# Shaping an antibody interface, side chain by side chain

The target is an alphaproteobacterial diaminohydroxyphosphoribosylaminopyrimidine deaminase: MPKLKADEFYMRRALELAQAQLGRTEPNPAVGCVLVRKGAIVGEGVTADGGRPHAETQAIKMAGSRAQQATAYVTLEPCSHYGQTPPCAKALIEAGIARCVIACIDPYPQVNWRGAALLQESGIDTVIGCCENEALELNAKFFKQVLAK

The binder starts as this antibody Fv: VH: DVQLQESGPSLVKPSQTLSLTCSVTGDSLTNDGWSWIRKFPGNRLEYMGYVYYSGGTRYNPSLKSRISITRDTSKNQYYLDLNSVTTEDTATYYCANLQLDYWGQGTLVTVSA VL: DIVLTQSPATLSVTPGNSVSLSCRASQSVAFMLHWYQQKSHESPRLLIKAADILDSGIPSRFSGSGSGTDFTLSINSVETEDFGMYFCQQDTKNQYTFGGGTKLEIK

Predicted complex (target, then binder):
Amino acid sequence: MPKLKADEFYMRRALELAQAQLGRTEPNPAVGCVLVRKGAIVGEGVTADGGRPHAETQAIKMAGSRAQQATAYVTLEPCSHYGQTPPCAKALIEAGIARCVIACIDPYPQVNWRGAALLQESGIDTVIGCCENEALELNAKFFKQVLAK
Amino acid sequence: DVQLQESGPSLVKPSQTLSLTCSVTGDSLTNDGWSWIRKFPGNRLEYMGYVYYSGGTRYNPSLKSRISITRDTSKNQYYLDLNSVTTEDTATYYCANLQLDYWGQGTLVTVSA
Amino acid sequence: DIVLTQSPATLSVTPGNSVSLSCRASQSVAFMLHWYQQKSHESPRLLIKAADILDSGIPSRFSGSGSGTDFTLSINSVETEDFGMYFCQQDTKNQYTFGGGTKLEIK
């Protein structure tokens, strides 16, 4: 299977997970994450009710050691800054992910590209834009609220 | 308040390299991404590329073999180099932040013999 | 590659009247479509972000609408200071592209 078609297949799985949580995660966006190793899903996560834990953290916990060298499919750019929890970009790096496919970059300037850059600088093969329009529409309310202020 | 100002030559000969500087005040280069845009005679705008806060770059594919965007965070300046220019590169060049909500005043660069 | 087509190329209007400017994308850009104004001898100025969000300090007579491929900038009761060029811009598909512009001029 061409890499592009496989990427879209797994990203749509992550989007389905996020869609099921839409409306339950506010004020946080609904994010899905799928970890794939050798053509098999080894971990999945979605933003929990109220926004915590994050999708990436759940997927890493499910995969355990199988996260090493996996491809992560994430519907929104992993955060790179500390908030109430450590940055998800760091968690993916520490889990040993080889490749990260991101559906959309956070359009807010203070977050924009910072997570993707951290992944790239650590040597993770980072791909951006897979299923981007679907991911943007999924969290359109969140993005517009952020962009308005 | 963030302010950007372009500087560099107003006249460049064909086949030479066009080099411009953008000086940024009111914010650190490491807090945003920074863009170059140009406006041709006839009012067409072209996005040329950017450098983001980690130092990585992305370029318009139509310019990829000729363009280089670099920065010096200690001077809070970033730079455009456009190689092998022709008269078709005559334009007003703008620097701007990544979201294009802060723009420099623009500098006209004419490419002619 | 995403092409943004703006129409009309030129729009003549008497101050006090309302106008709408069109931007059509060759493929969907979701809501990631922005509008800029550029007056003579000035830099572009952001007016509308994400299709319909008025930027800070922009008069309320400006508004935006649309999603996907069809977008509109509306100016209710045009004032003399509004004459100039208007550009749409999109930033999806890891691309930044501009429309060709609409010139708003006095009738």

VH faces the target's Trp113 loop and the helix that follows, while VL mostly follows the helical stretch from Glu132 to Ala148. Numbering is sequential along each chain, not by an antibody scheme. All structures and binding effects here are computed, not measured. Each step modifies the parent, the best design so far.

## 1. What happens with VH Ser54 to Ala and VL Phe31 to Ile?

The pair is predicted to be very harmful. In the parent, Ser54 hydrogen-bonds to the target's Glu121, and Phe31 lies against Leu136, Ala140, Phe143 and Lys144. The variant has no reliable pose, and either replacement could be responsible.

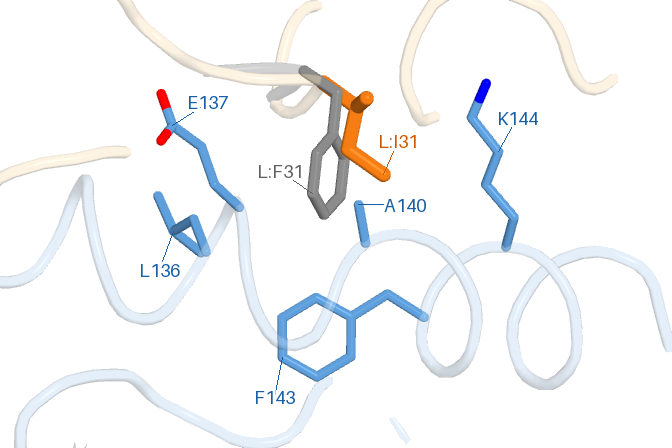
VL Phe31 to Ile, old side chain gray and new orange, with target Leu136, Ala140, Phe143 and Lys144 in blue. Each close-up shows one of several predicted models, with close polar atoms joined by dashes; the text goes by what most predictions agree on, which may be fewer bonds.

## 2. How about VL Ala50 to Met with VL Thr92 to Asn?

The modelled interaction gets much weaker. Ala50 originally grazes the target's Lys144 and Leu147, and Thr92 grazes Glu132, Asn133 and Leu136. Methionine might crowd its site, but without a trustworthy pose that is a guess.

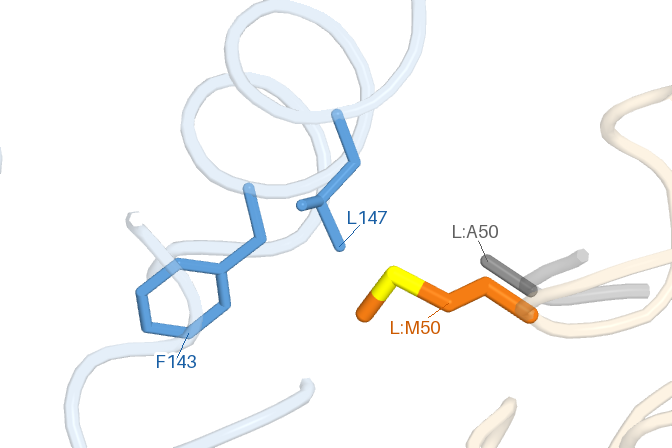
VL Ala50 to Met beside target Phe143 and Leu147.

## 3. What do VH Ser54 to Ile and VL Ala30 to Val do?

They are predicted to be helpful, and both carry forward. Ile54 trades the hydrogen bond for packing against the target's Ala117 and Glu121. Val30 keeps Leu136 and adds Asn133 and Glu137, while VL Ala50 gains packing and a backbone hydrogen bond with Lys144. Extra nonpolar surface plausibly fits these helices better, though the credit is shared.

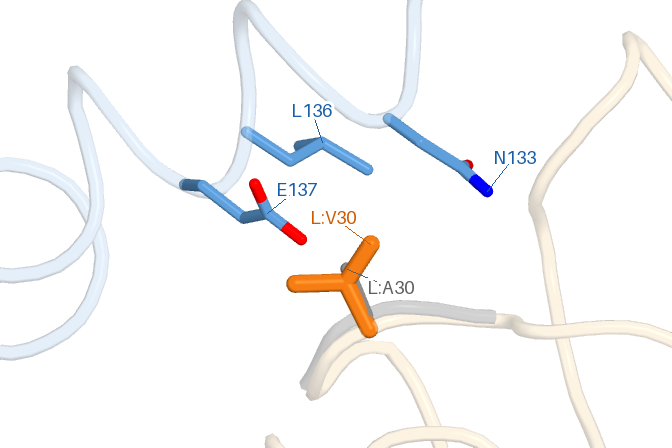
VL Ala30 to Val with target Asn133, Leu136 and Glu137.

## 4. What comes of VH Gly33 to Phe?

It is predicted to be harmless, with no real gain, so the parent stays. Where glycine has no lasting contact, the ring meets the target's Trp113, Arg114 and Ala117. However, VH Tyr53 loses Arg114 and VH Ile54 loses Ala117, so gains and losses may cancel.

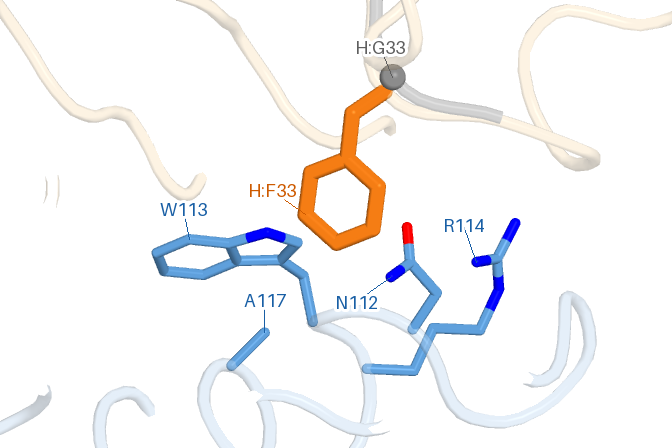
VH Gly33 to Phe near target Trp113, Arg114 and Ala117.

## 5. And VH Tyr53 to Glu?

The modelled interaction is about unchanged, and tyrosine stays. Its ring rests on the target's Arg114, which glutamate only brushes. Opposite charges might offset the lost packing, although no salt bridge appears.

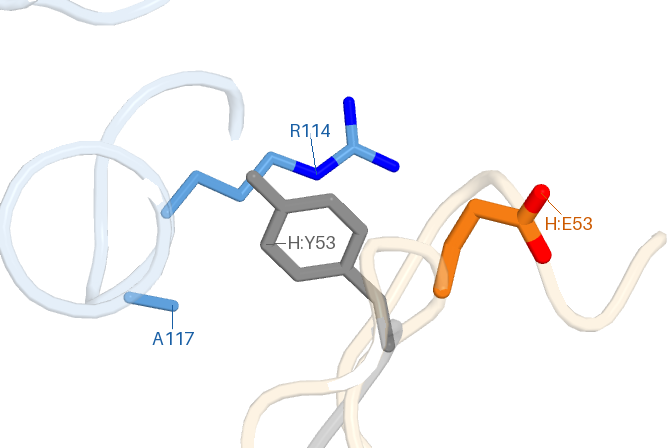
VH Tyr53 to Glu near target Arg114 and Ala117.

## 6. How does VH Tyr52 to Ser fare?

The modelled interaction gets stronger, making this the new parent. Tyrosine packs against the target's Trp113, whereas serine just skims Ala117. Meanwhile VH Ile54 reaches Leu118, suggesting that removing bulk lets this loop settle against the helix.

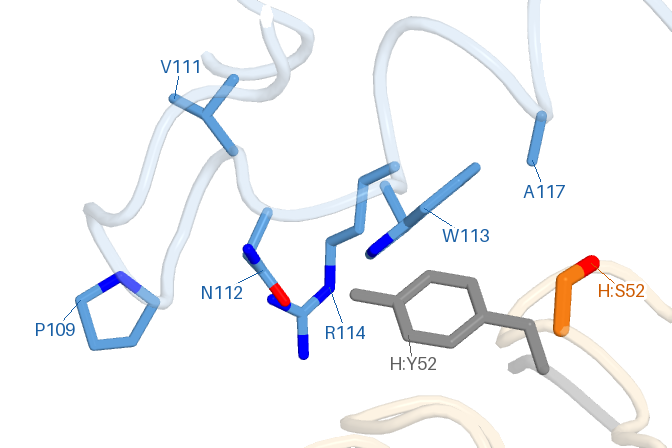
VH Tyr52 to Ser with target Trp113, Arg114 and Ala117.

## 7. What follows from VL Asn94 to Met?

This replacement is predicted to be very harmful. Asparagine sits against the target's Ile128, and methionine keeps that contact while adding Trp113. The contacts leave the loss unexplained.

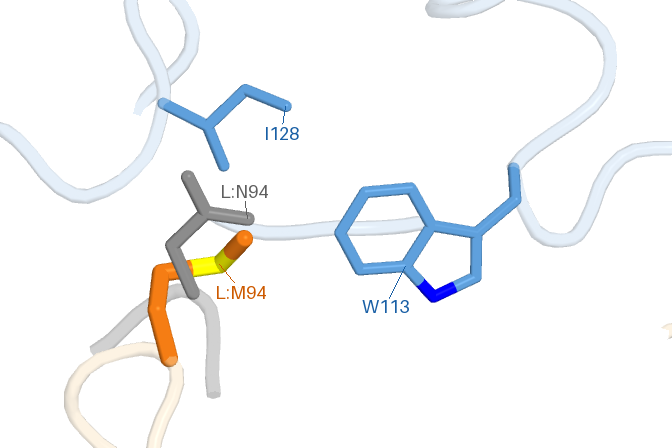
VL Asn94 to Met with target Trp113 and Ile128.

## 8. What does VL Ser28 to Lys change?

The modelled interaction gets weaker. Serine scarcely meets the target's Asn133, while lysine packs against it and forms a salt bridge with Glu137. But VL Lys93 loses its hydrogen bond to Asn133, which may cost more than the new bridge returns.

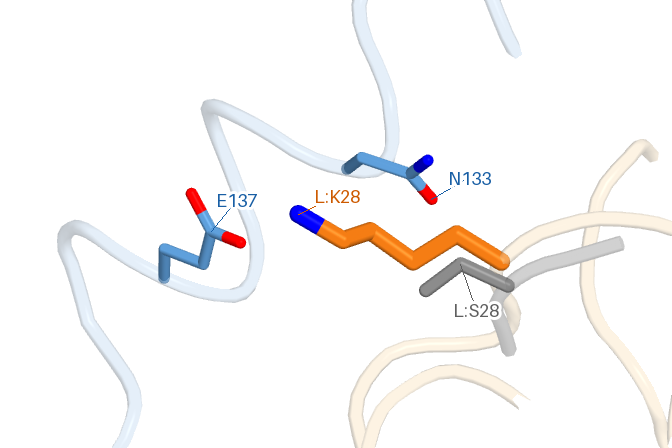
VL Ser28 to Lys with target Asn133 and Glu137.

## 9. What about VH Leu98 to Asn with VL Phe31 to Arg?

Together they are predicted to be very harmful, and no dependable pose emerges. Leu98 normally touches the target's Trp113, and Phe31 covers the patch from Leu136 to Lys144. Polar side chains probably suit these greasy surfaces poorly, but their separate effects are unknown.

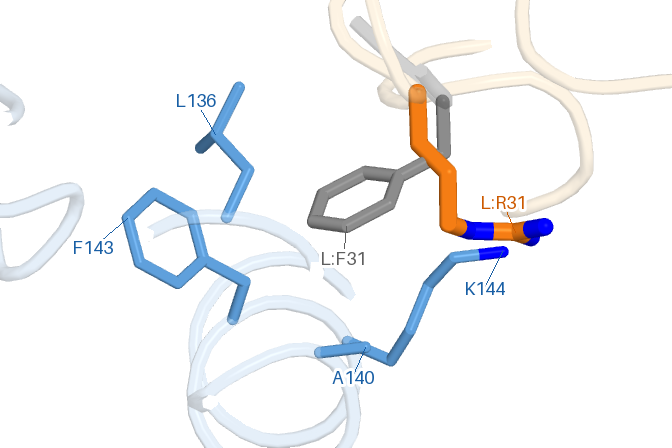
VL Phe31 to Arg, laid onto the parent's pose, with target Leu136, Ala140, Phe143 and Lys144.

## 10. Where do VH Tyr50 to Thr and VL Tyr96 to Ile lead?

The modelled interaction gets stronger, and both replacements join the parent. Each tyrosine only grazes the target's Trp113, and neither successor makes a persistent contact. VH Gln99 also loses a hydrogen bond to Asn112. The contacts do not explain the gain, though less crowding around Trp113 would echo step 6.

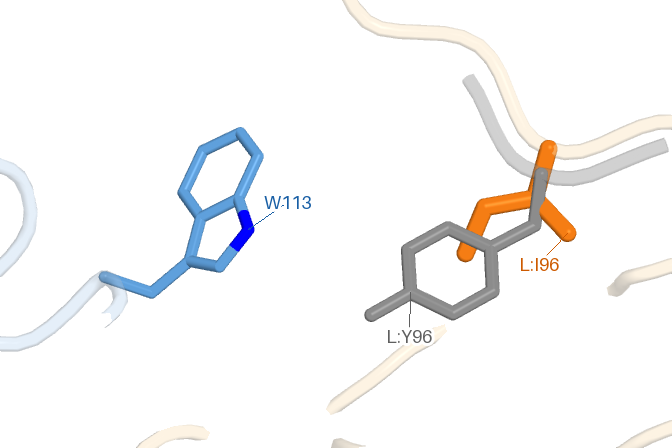
VL Tyr96 to Ile near target Trp113.

## 11. What is the effect of VH Tyr53 to Ile?

It is predicted to be very harmful. Both side chains pack against the target's Arg114, so the contacts offer no explanation. Since glutamate was tolerated in an earlier parent, the trouble may be isoleucine's branched, wholly nonpolar side chain.

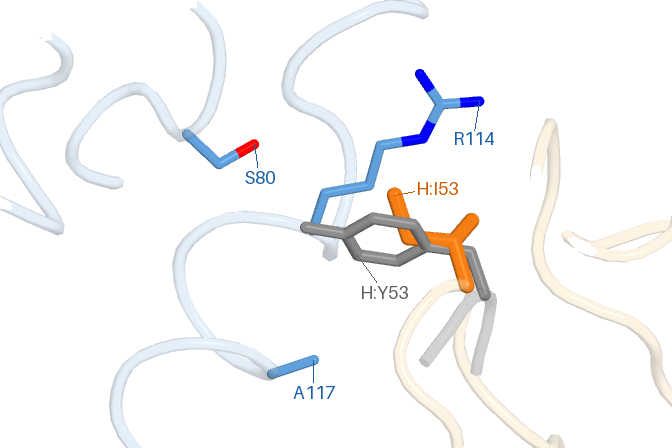
VH Tyr53 to Ile with target Ser80, Arg114 and Ala117.

## 12. How do VL Ser28 to Asn and VL Ala50 to Gln play out?

The modelled interaction gets far weaker. Position 28 still only skims the target's Asn133, while Gln50 rests on Leu147 and gives up the backbone hydrogen bond to Lys144. VH Gln99 gains Pro107 and Asn112, but VL Phe31, Ile53 and Thr92 lose Lys144, Ala148 and Glu132, respectively. A larger residue 50 may push VL away, though neither step 2 nor this one isolates it.

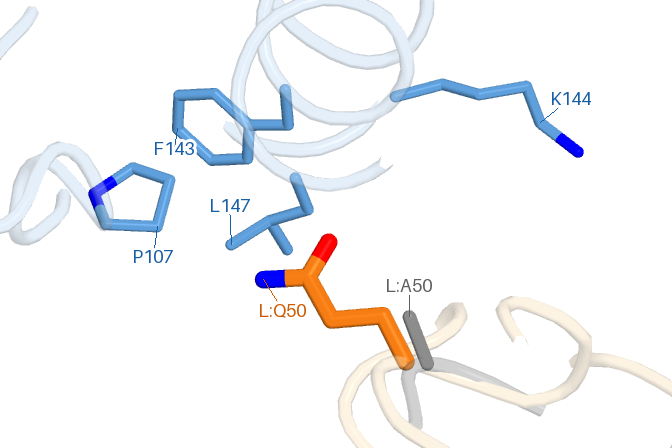
VL Ala50 to Gln near target Phe143, Lys144 and Leu147.

## 13. What happens with VH Arg58 to Tyr and VL Lys93 to Leu?

The predicted effect is strongly harmful. Tyr58 loses arginine's packing on the target's Trp113. Leu93 retains the backbone hydrogen bond to Glu132 but cannot reproduce lysine's salt bridge there or its hydrogen bond to Asn133. Either loss may outweigh the new contacts of VL Ser28 with Asn133 and VL Val30 with Glu137.

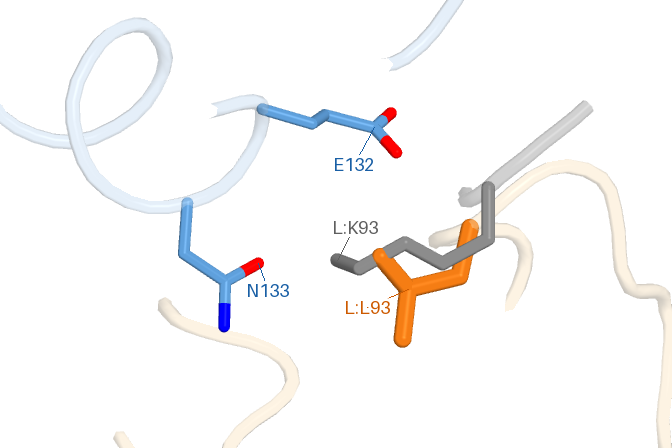
VL Lys93 to Leu with target Glu132 and Asn133.

## 14. What if VH Thr30 to Ser accompanies VH Tyr53 to Ile?

The modelled interaction becomes much weaker. Ser30 drops threonine's faint contact with the target's Arg114, which Ile53 still touches. VH Asn31 loses its backbone hydrogen bond to Arg114, VH Ile54 swaps Glu121 for Arg114, and Trp113 passes from VH Leu98 to VL Asn94. Given step 11, Ile53 alone could account for the decline.

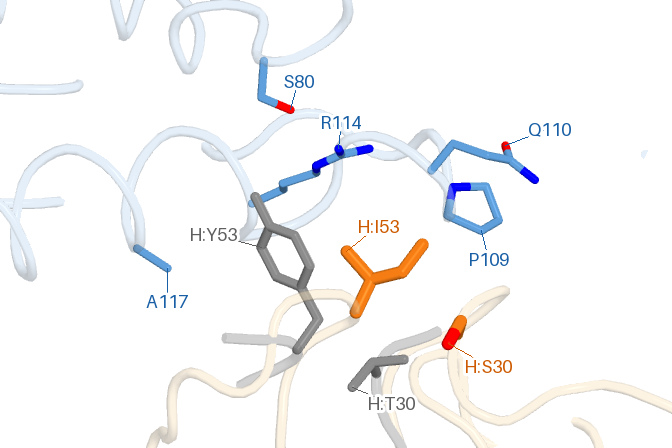
VH Tyr53 to Ile and VH Thr30 to Ser near target Pro109, Arg114 and Ala117.

## 15. What does VL Thr92 to Asp do?

It is predicted to be very harmful. Threonine packs against the target's Glu132, whereas aspartate puts a like charge beside it, probably causing repulsion. Asp92 and the VL Ser28 backbone gain hydrogen bonds to Asn133, but VL Lys93 loses its own, and VH Ile54 leaves Leu118.

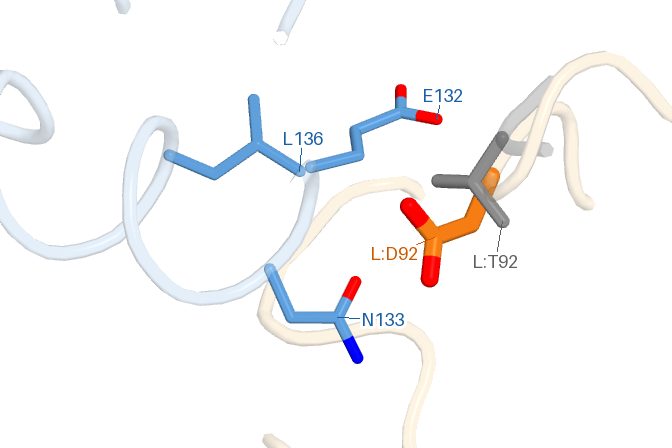
VL Thr92 to Asp with target Glu132, Asn133 and Leu136.

## The resulting design

The best design comes from step 10, with a confidently modelled interaction far stronger than the starting one. It carries VH Thr50, Ser52 and Ile54, plus VL Val30 and Ile96.

Its sequence is: VH: DVQLQESGPSLVKPSQTLSLTCSVTGDSLTNDGWSWIRKFPGNRLEYMGTVSYIGGTRYNPSLKSRISITRDTSKNQYYLDLNSVTTEDTATYYCANLQLDYWGQGTLVTVSA VL: DIVLTQSPATLSVTPGNSVSLSCRASQSVVFMLHWYQQKSHESPRLLIKAADILDSGIPSRFSGSGSGTDFTLSINSVETEDFGMYFCQQDTKNQITFGGGTKLEIK

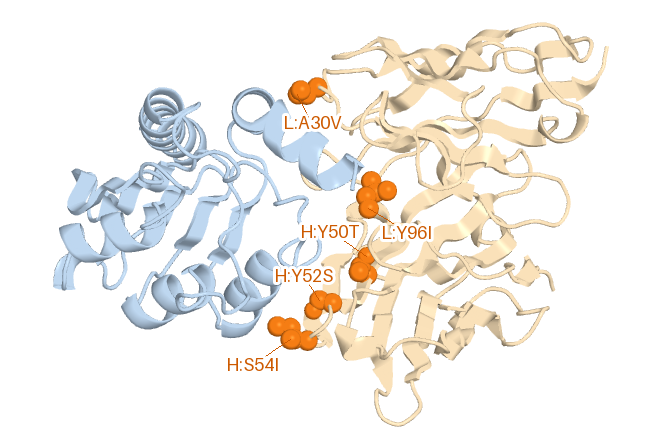
The final complex, target pale blue and binder pale orange, with changed side chains as orange spheres.

## What this target wants

On the VH side, the predictions favor nonpolar Ile54 against the target's Ala117, Leu118 and Glu121, with Tyr53 and the Asn31 backbone at Arg114. Around Trp113, they favor keeping Arg58 and Leu98 while shrinking the tyrosines at VH 50, VH 52 and VL 96.

On the VL side, they favor Val30 and aromatic Phe31 over the target's Leu136 patch, small Ala50 near Lys144, and positive Lys93 at Glu132, although these preferences come from paired replacements. VL Asp52's salt bridge to Lys144 and VL Ile53's packing on Leu147 and Ala148 persist but are untested.

The predictions argue against isoleucine at VH 53, methionine at VL 94, lysine at VL 28 and aspartate at VL 92. Here, an added contact is no guarantee of a stronger modelled interaction, especially when it displaces a neighbour's.